A tryptophan on a helix, with charged and polar neighbors around it, is the landmark of this site on a DUF3848 domain-containing protein from Eubacteriales. The binder is a nanobody, and numbering runs sequentially along each chain rather than by an antibody scheme. All structures and effects here come from comparing computed models, and none is measured.

Target: MTNEEMMRQLYERMAAEQQKYKAWLLEQPPNVILDNACKYTVREDIVMEMEVLKLTDAQAAALLRSRTPLADVYRAWEQAETHHMDDVRDVIEARADTVIQAEKEKGQREER

Starting nanobody: EVQLVESGGGLVQAGGSLRLSCVASGITIANNYMAWYRQPPGNERDWVATIGGGGTFYADSVKGRFTVSRDNAKNTLYLQMNSLEPEDTATYYCWDADNVIWGQGTLVTVSS

Predicted starting complex, target first:
């Protein structure tokens, strides 16, 4: 198989996996859906990235050995260290600082 | 190789009981969302029960009659089926939602 054929097959397999996962999830009670919402979203992101990602022949072939490459990549993502909570903290602090700075500017204009 | 293998199906009279087993190999099912489905002859595959997130969940048609459970030491999912009715006649499938894989199914026939 050419690299282009392998990448197409890999994308199609991952998309089919996601469709099966979604179908199961939609049959569950709402609290199960909510418990799995983050996982659903990350899996969607993986499939979306496969549309633009360029893998070597060896990388594409390695992933194609699995019948469920999306589940495999998600498991690897789940084990990877993320900085999500650092980003959340940074945004909270930045928003607070924006409000504080705006109050300072109002006070300076009123003194002028 | 990753597999889910169902067993315990057979012929049973209405009002009887059966216990289905699903043995996983190549994966560990502890902490996974696992489900049972069934496909009646000539019909679509229907959700029966889910276990995961510390809870169990059932389709309305089987509530109070069926119990899903698992034994992590044996890497096995169970479906205890009591008060069986002819409408329970189907091929029963094991599903691992985390790995997005199906078992091959086990036939249950309930005679009146």
């Amino acid at each position: 198989m050419t690299n282009e054929e392998m990448m197409r097959q890999l994308y199609e397999r991952m998309a089919a996996e996601q469709q099966k996962y979604k179908a199961w999830l939609l049959e569950q009670p709402p609290n199960v859906i909510l418990d799995n919402a983050c996982k659903y979203t990350v899996r969607e992101d993986i499939v979306m990235e496969m549309e633009v990602l360029k893998l070597t022949d060896a990388q594409a072939a390695a992933l194609l050995r699995s019948r469920t490459p999306l589940a495999d990549v998600y498991r690897a993502w789940e084990q990877a260290e993320t900085h999500h909570m650092d980003d959340v903290r940074d945004v909270i602090e930045a928003r607070a600082d924006t409000v504080i700075q705006a109050e300072k500017e109002k006070g300076q204009r009123e003194e002028r | 190789e990753v597999q889910l293998v169902e067993s315990g199906g057979g012929l049973v009279q209405a009002g009887g009981s059966l216990r289905l087993s699903c043995v996983a190999s190549g994966i560990t099912i502890a902490n996974n969302y696992m489900a049972w489905y069934r496909q009646p002859p000539g019909n679509e595959r229907d959700w029966v029960a889910t276990i995961g997130g510390g809870g169990t969940f059932y389709a309305d048609s089987v509530k109070g009659r069926f119990t899903v459970s698992r034994d992590n030491a044996k890497n096995t999912l169970y479906l205890q089926m009591n008060s069986l009715e002819p409408e329970d006649t189907a091929t029963y499938y094991c599903w691992d939602a985390d790995n997005v894989i199906w078992g091959q199914g086990t036939l249950v026939t309930v005679s009146s």

That tryptophan is the target's W24, initially contacted by the binder's Y33, Y37, W95 and A97. Mutations are always in the nanobody, and each variant is compared with the template, meaning the best design so far.

## Variant 1: F57I, A97G, N99Y

F57 in CDR2 rests on the target's P29 and V32. In CDR3, A97 contacts W24 and N99 hydrogen-bonds to R75. Predicted binding drops sharply, and no reliable pose emerges. Glycine may cost both packing and loop rigidity, but the mutations can't be separated.

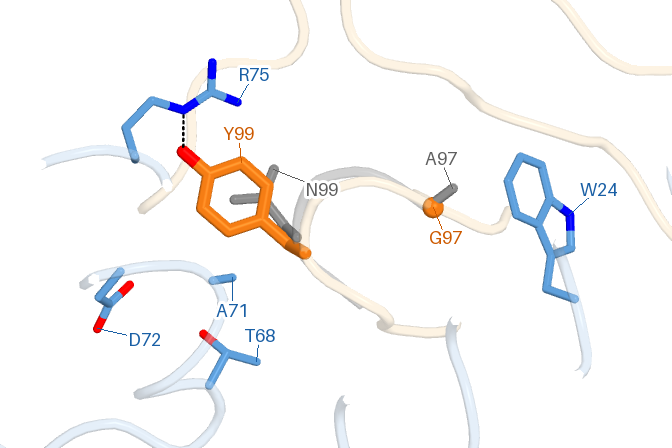
N99Y and A97G near target W24 and R75, with old side chains gray, new ones orange and target residues blue. Here and below, any dashes link polar atoms that lie close in one sampled model; the description keeps to bonds found in a majority of the models.

## Variant 2: F57W, D98Y, V100Y

Besides the F57 change, this replaces CDR3's D98, salt-bridged to target K39, and V100, which lies against E17 and K20. The model says the interface weakens. W57 keeps the old contacts, Y98 hydrogen-bonds to A71 and R75, and Y100 reaches Y21, R43 and T68. These gains apparently don't repay losing the salt bridge and N99's bond to R75.

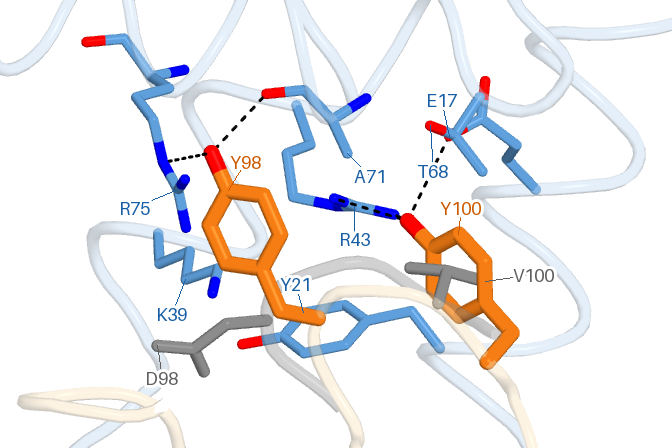
V100Y and D98Y with target E17, K39, R43 and R75.

## Variant 3: A35Y, T50S, F57Y

A35 in CDR1 grazes target W24, T50 in CDR2 hydrogen-bonds to Q28, and F57 covers P29 and V32. The target is expected to find this a much looser partner. The model can't place it confidently, perhaps because tyrosine crowds the space beside W24.

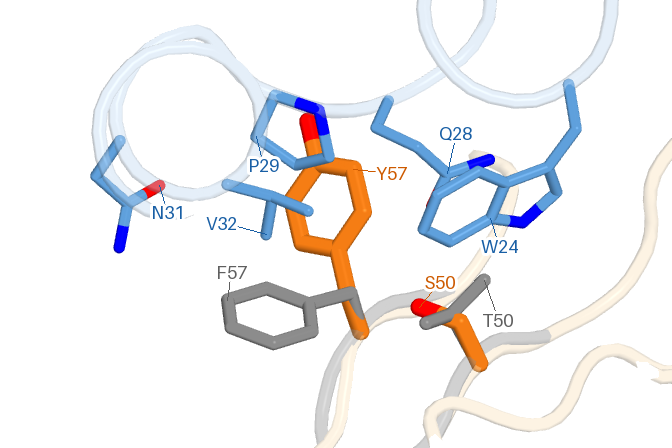
F57Y and T50S overlaid on the template's pose, near target Q28, P29 and V32.

## Variant 4: N32D, Y33W, V100L

In CDR1, N32 has no stable contact, while Y33 lies against target W24, V32 and N36. V100 touches E17 and K20. This set comes out as affinity-enhancing in the prediction, and all three mutations enter the template.

W33 extends to D35, L100 adds Y21 and a backbone hydrogen bond to R67, and D32 brushes R75. F57 loses P29. Broader nonpolar coverage and an acid near an arginine could both contribute.

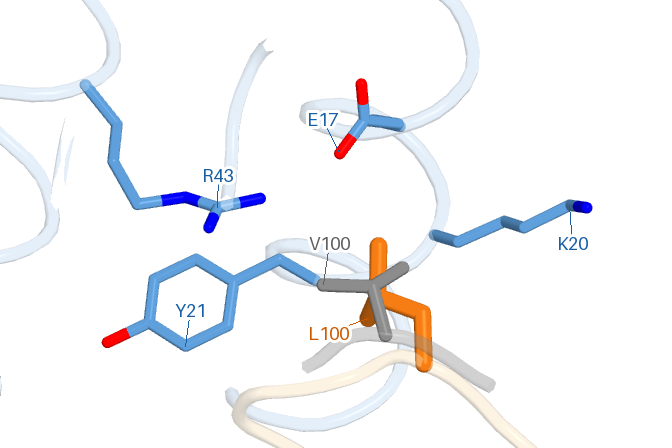
V100L with target E17, K20, Y21 and R43.

## Variant 5: F57Y, A97R, L100K

F57 now touches target V32, A97 touches W24, and L100 spans E17, K20 and Y21. Modelled binding goes far down, with no trustworthy pose. Added positive charge plausibly suits a patch containing K20, K39 and R43 poorly.

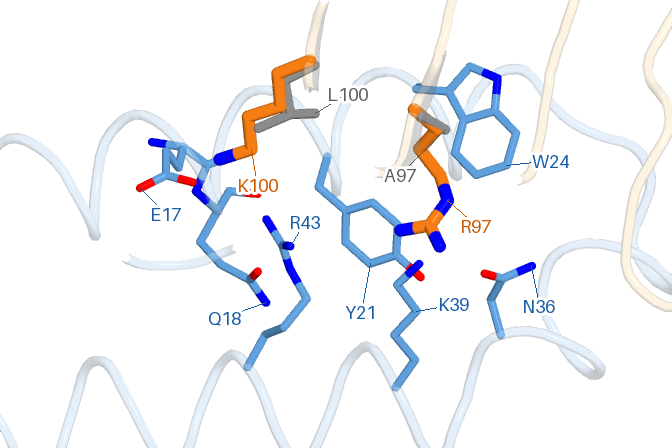
L100K and A97R overlaid on the template's pose, near target E17, W24, K39 and R43.

## Variant 6: A97P, D98G, L100I

These CDR3 mutations replace A97 on target W24, D98 on K39, and L100 on the E17 to Y21 stretch. The model reports a much weaker interface. P97 still meets W24, but G98 has no salt bridge and I100 misses Y21. The lost charge pair is a likely cause, and proline beside glycine may also disturb the loop.

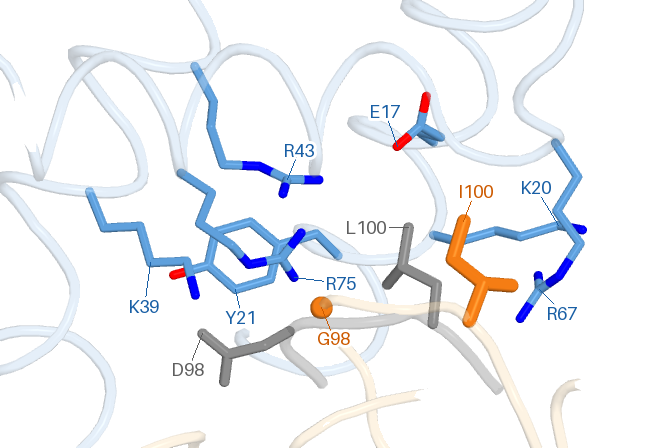
L100I and D98G with target K20, Y21, K39 and R43.

## Variant 7: T50Q, W95F, L100Y

T50 bonds to target Q28, W95 in CDR3 leans on W24, and L100 covers E17, K20 and Y21. Build these in and the target gets a looser partner, by prediction. Q50 and F95 keep their contacts, but Y100 retains only K20. Framework Y37 loses W24 and its bond to E27, and W47 its bond to Q28, which may outweigh new CDR3 bonds to R43 and T68.

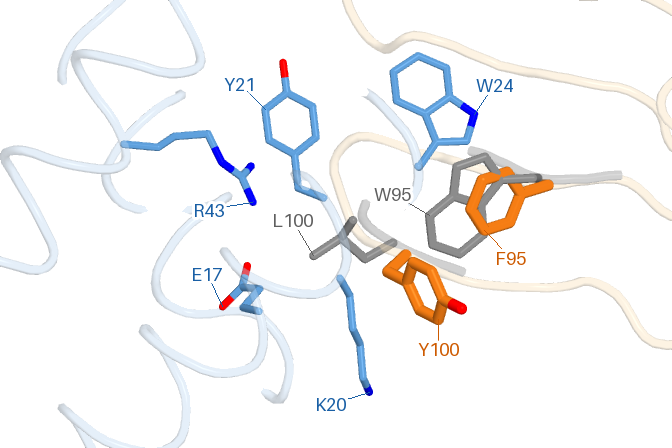
L100Y and W95F with target K20, Y21 and W24.

## Variant 8: D32N, W33F, L100T

D32 sits at the edge of target R75, W33 spans W24, V32, D35 and N36, and L100 reaches K20 and Y21. The computed verdict is strongly affinity-reducing. With no dependable pose, the contacts can't show which mutation is responsible.

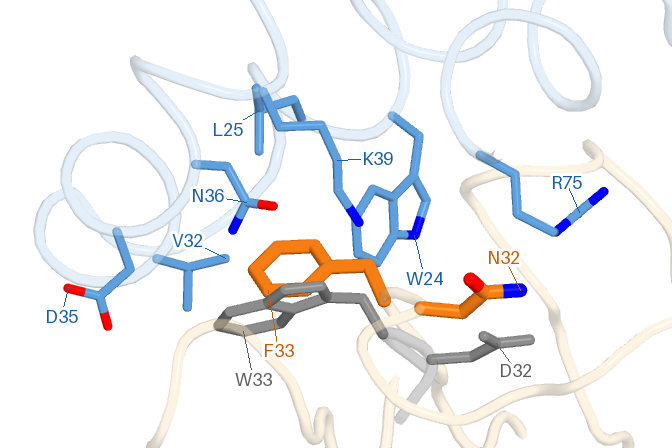
W33F and D32N with target W24, V32, N36 and R75.

## Variant 9: W33F, Y58A, L100T

The same changes to W33 (on target W24 and V32) and L100 (on K20 and Y21) now come with a mutation of CDR2's Y58, which has no lasting contact. Predicted binding falls steeply, and the pose is again uncertain. D32 is intact here, so suspicion falls on the shared mutations.

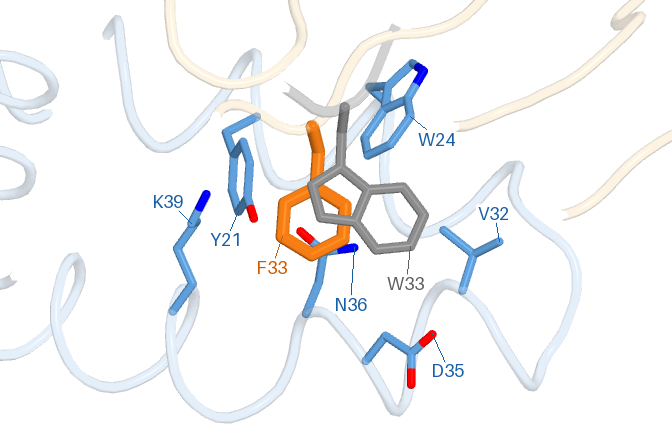
W33F with target W24, V32, D35 and N36.

## Variant 10: T50N, F57L, L100F

The outgoing residues contact target Q28, V32 and the E17 to Y21 stretch, respectively. According to the model, the interface weakens greatly and has no settled pose. Asparagine is polar too, but may not reproduce threonine's geometry at Q28.

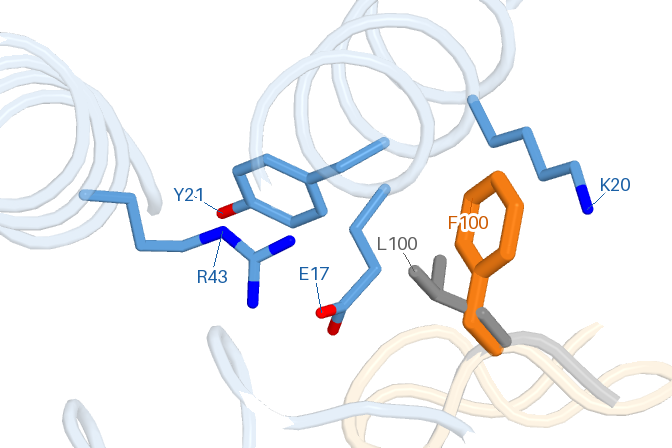
L100F overlaid on the template's pose, near target E17, K20 and Y21.

## Variant 11: A97M, L100Q, I101R

A97 touches target W24, L100 packs around K20, and I101 in CDR3 just reaches R67. The target should find this a looser partner, the model suggests. The nanobody docks differently: M97 lies along K20, A23, W24 and E27, Q100 skims E27, and R101 has no consistent partner. Methionine may be too long for the original arrangement.

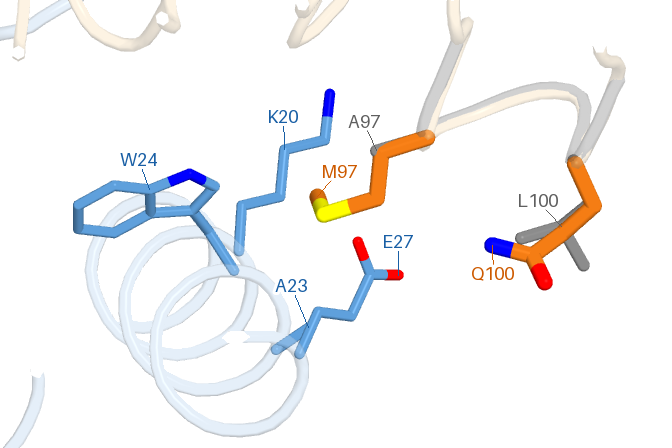
A97M and L100Q near target K20, W24 and E27, with the old binder overlaid on the new pose.

## Variant 12: T50I, N99S, L100P

T50 bonds to target Q28 and N99 to R75, while the backbones of N99 and L100 both bond to R67. The prediction marks this as heavily affinity-reducing, without a credible pose. Isoleucine lacks threonine's hydroxyl and proline lacks a backbone NH, so lost hydrogen bonds are a reasonable guess.

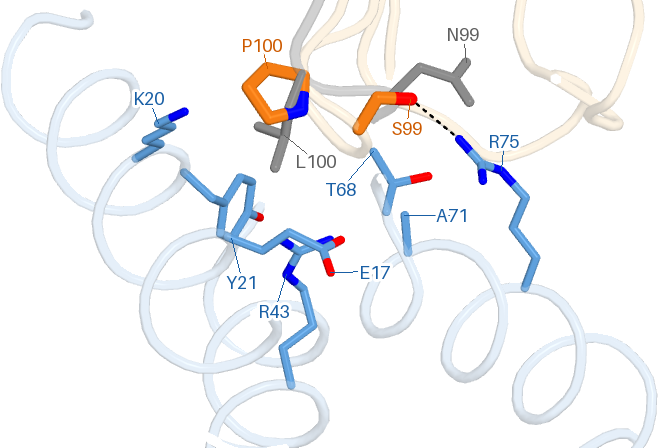
L100P and N99S with target K20, Y21 and R75.

## Variant 13: W33S, A35F, N99Q

W33 lies across target W24 and V32, A35 is just within reach of W24, and N99 bonds to R67 and R75. Computed binding goes down a long way, and no convincing pose is found. Serine gives up a broad ring surface, while phenylalanine may overfill position 35.

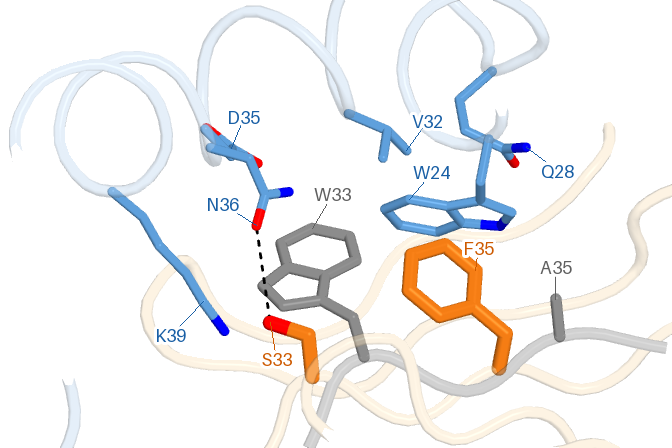
W33S and A35F with target W24, V32 and N36.

## Variant 14: W95Y, A97F, N99Q

W95 and A97 both contact target W24, and N99 bonds to R67 and R75. The model says the interface becomes far weaker, and its pose is unreliable. Swapping two neighbors of W24 at once probably spoils the fit around its ring.

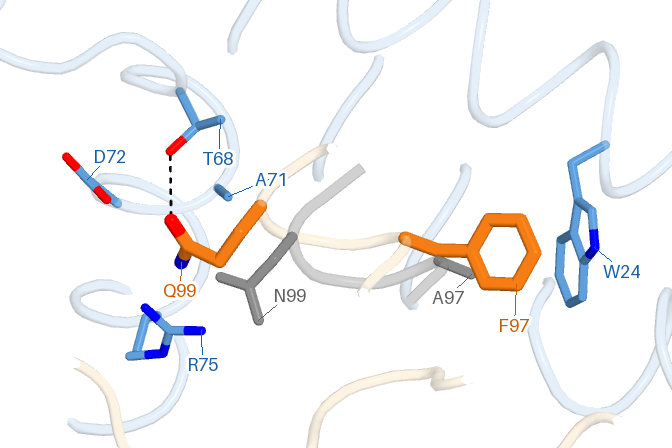
N99Q and A97F with target W24, A71 and R75.

## Variant 15: G55S, Y58A, L100T

G55 and Y58 in CDR2 make no regular contact, and L100 covers target E17, K20 and Y21. The target is predicted to find this a tighter partner, so all three join the template.

T100 keeps K20 and Y21, while S55 and A58 stay off the target. F57 regains P29, W95 regains K20, and D98 adds a backbone bond to R43, though N99 loses R67. The benefit may be indirect, through loop positioning. Variant 9 differs only in having F33 and G55, which implicates W33F there, unless S55 matters greatly.

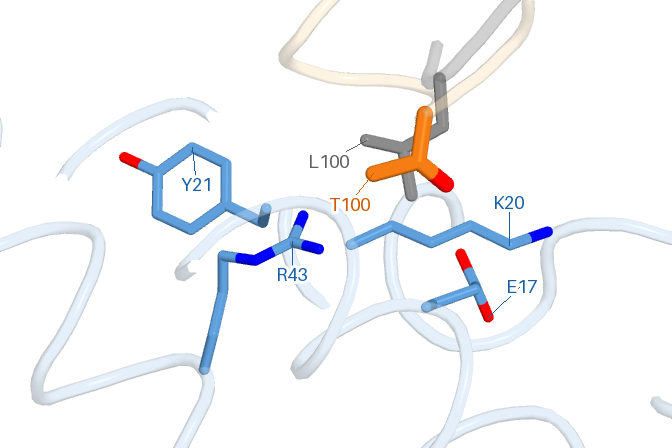
L100T with target E17, K20, Y21 and R43.

## Variant 16: A35T, F57D, N99L

A35 grazes target W24, F57 covers P29 and V32, and N99 bonds to R75. The model rates the set affinity-enhancing, and it is carried forward.

T35 hydrogen-bonds to W24, and D57 keeps P29 while bonding to N31. L99 makes only glancing contacts, but CDR1's I27 and the T28 backbone now engage R75. Small polar side chains seem to find partners at 35 and 57, though no mutation is tested alone.

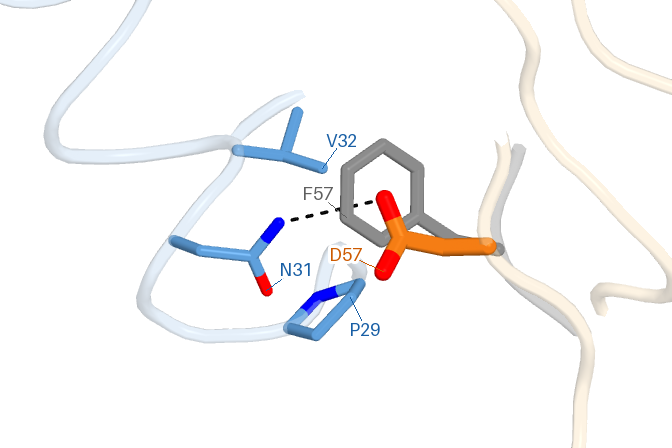
F57D with target P29, N31 and V32.

## What the predictions favor

Variant 16 is the best design overall, with a confidently modelled interface and far better predicted binding than the start.

Final nanobody: EVQLVESGGGLVQAGGSLRLSCVASGITIANDWMTWYRQPPGNERDWVATIGGGSTDAADSVKGRFTVSRDNAKNTLYLQMNSLEPEDTATYYCWDADLTIWGQGTLVTVSS

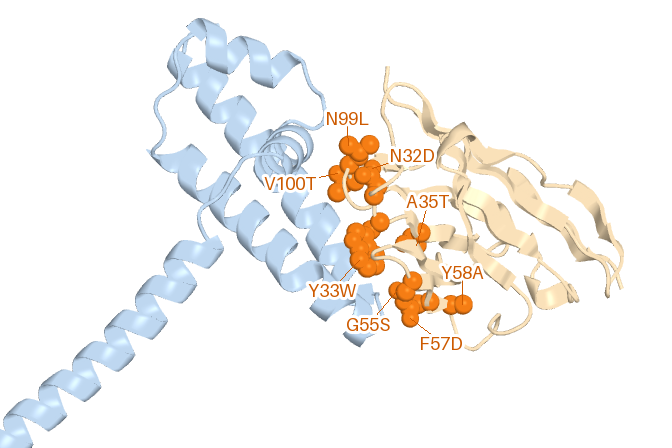
The whole final complex, target pale blue and nanobody pale orange, with side chains changed from the start as orange spheres.

The predictions favor surrounding target W24 with aromatics at binder positions 33, 37 and 95, preferably tryptophan at 33 and 95, plus a small alanine at 97 and a hydrogen-bonding threonine at 35. Around that core, they favor matched polar partners: D98 for target K39, D32 salt-bridged to R75, Y37 for E27, W47 and T50 for Q28, and D57 for N31. At 100, threonine or leucine against K20 and Y21 appears in the improved designs.

Avoid shrinking W33, putting rings at 35 or 100, replacing T50, W95, A97 or D98, and adding positive charge to CDR3. Each appears only in variants predicted to bind worse, but always alongside other mutations, so treat these as tendencies.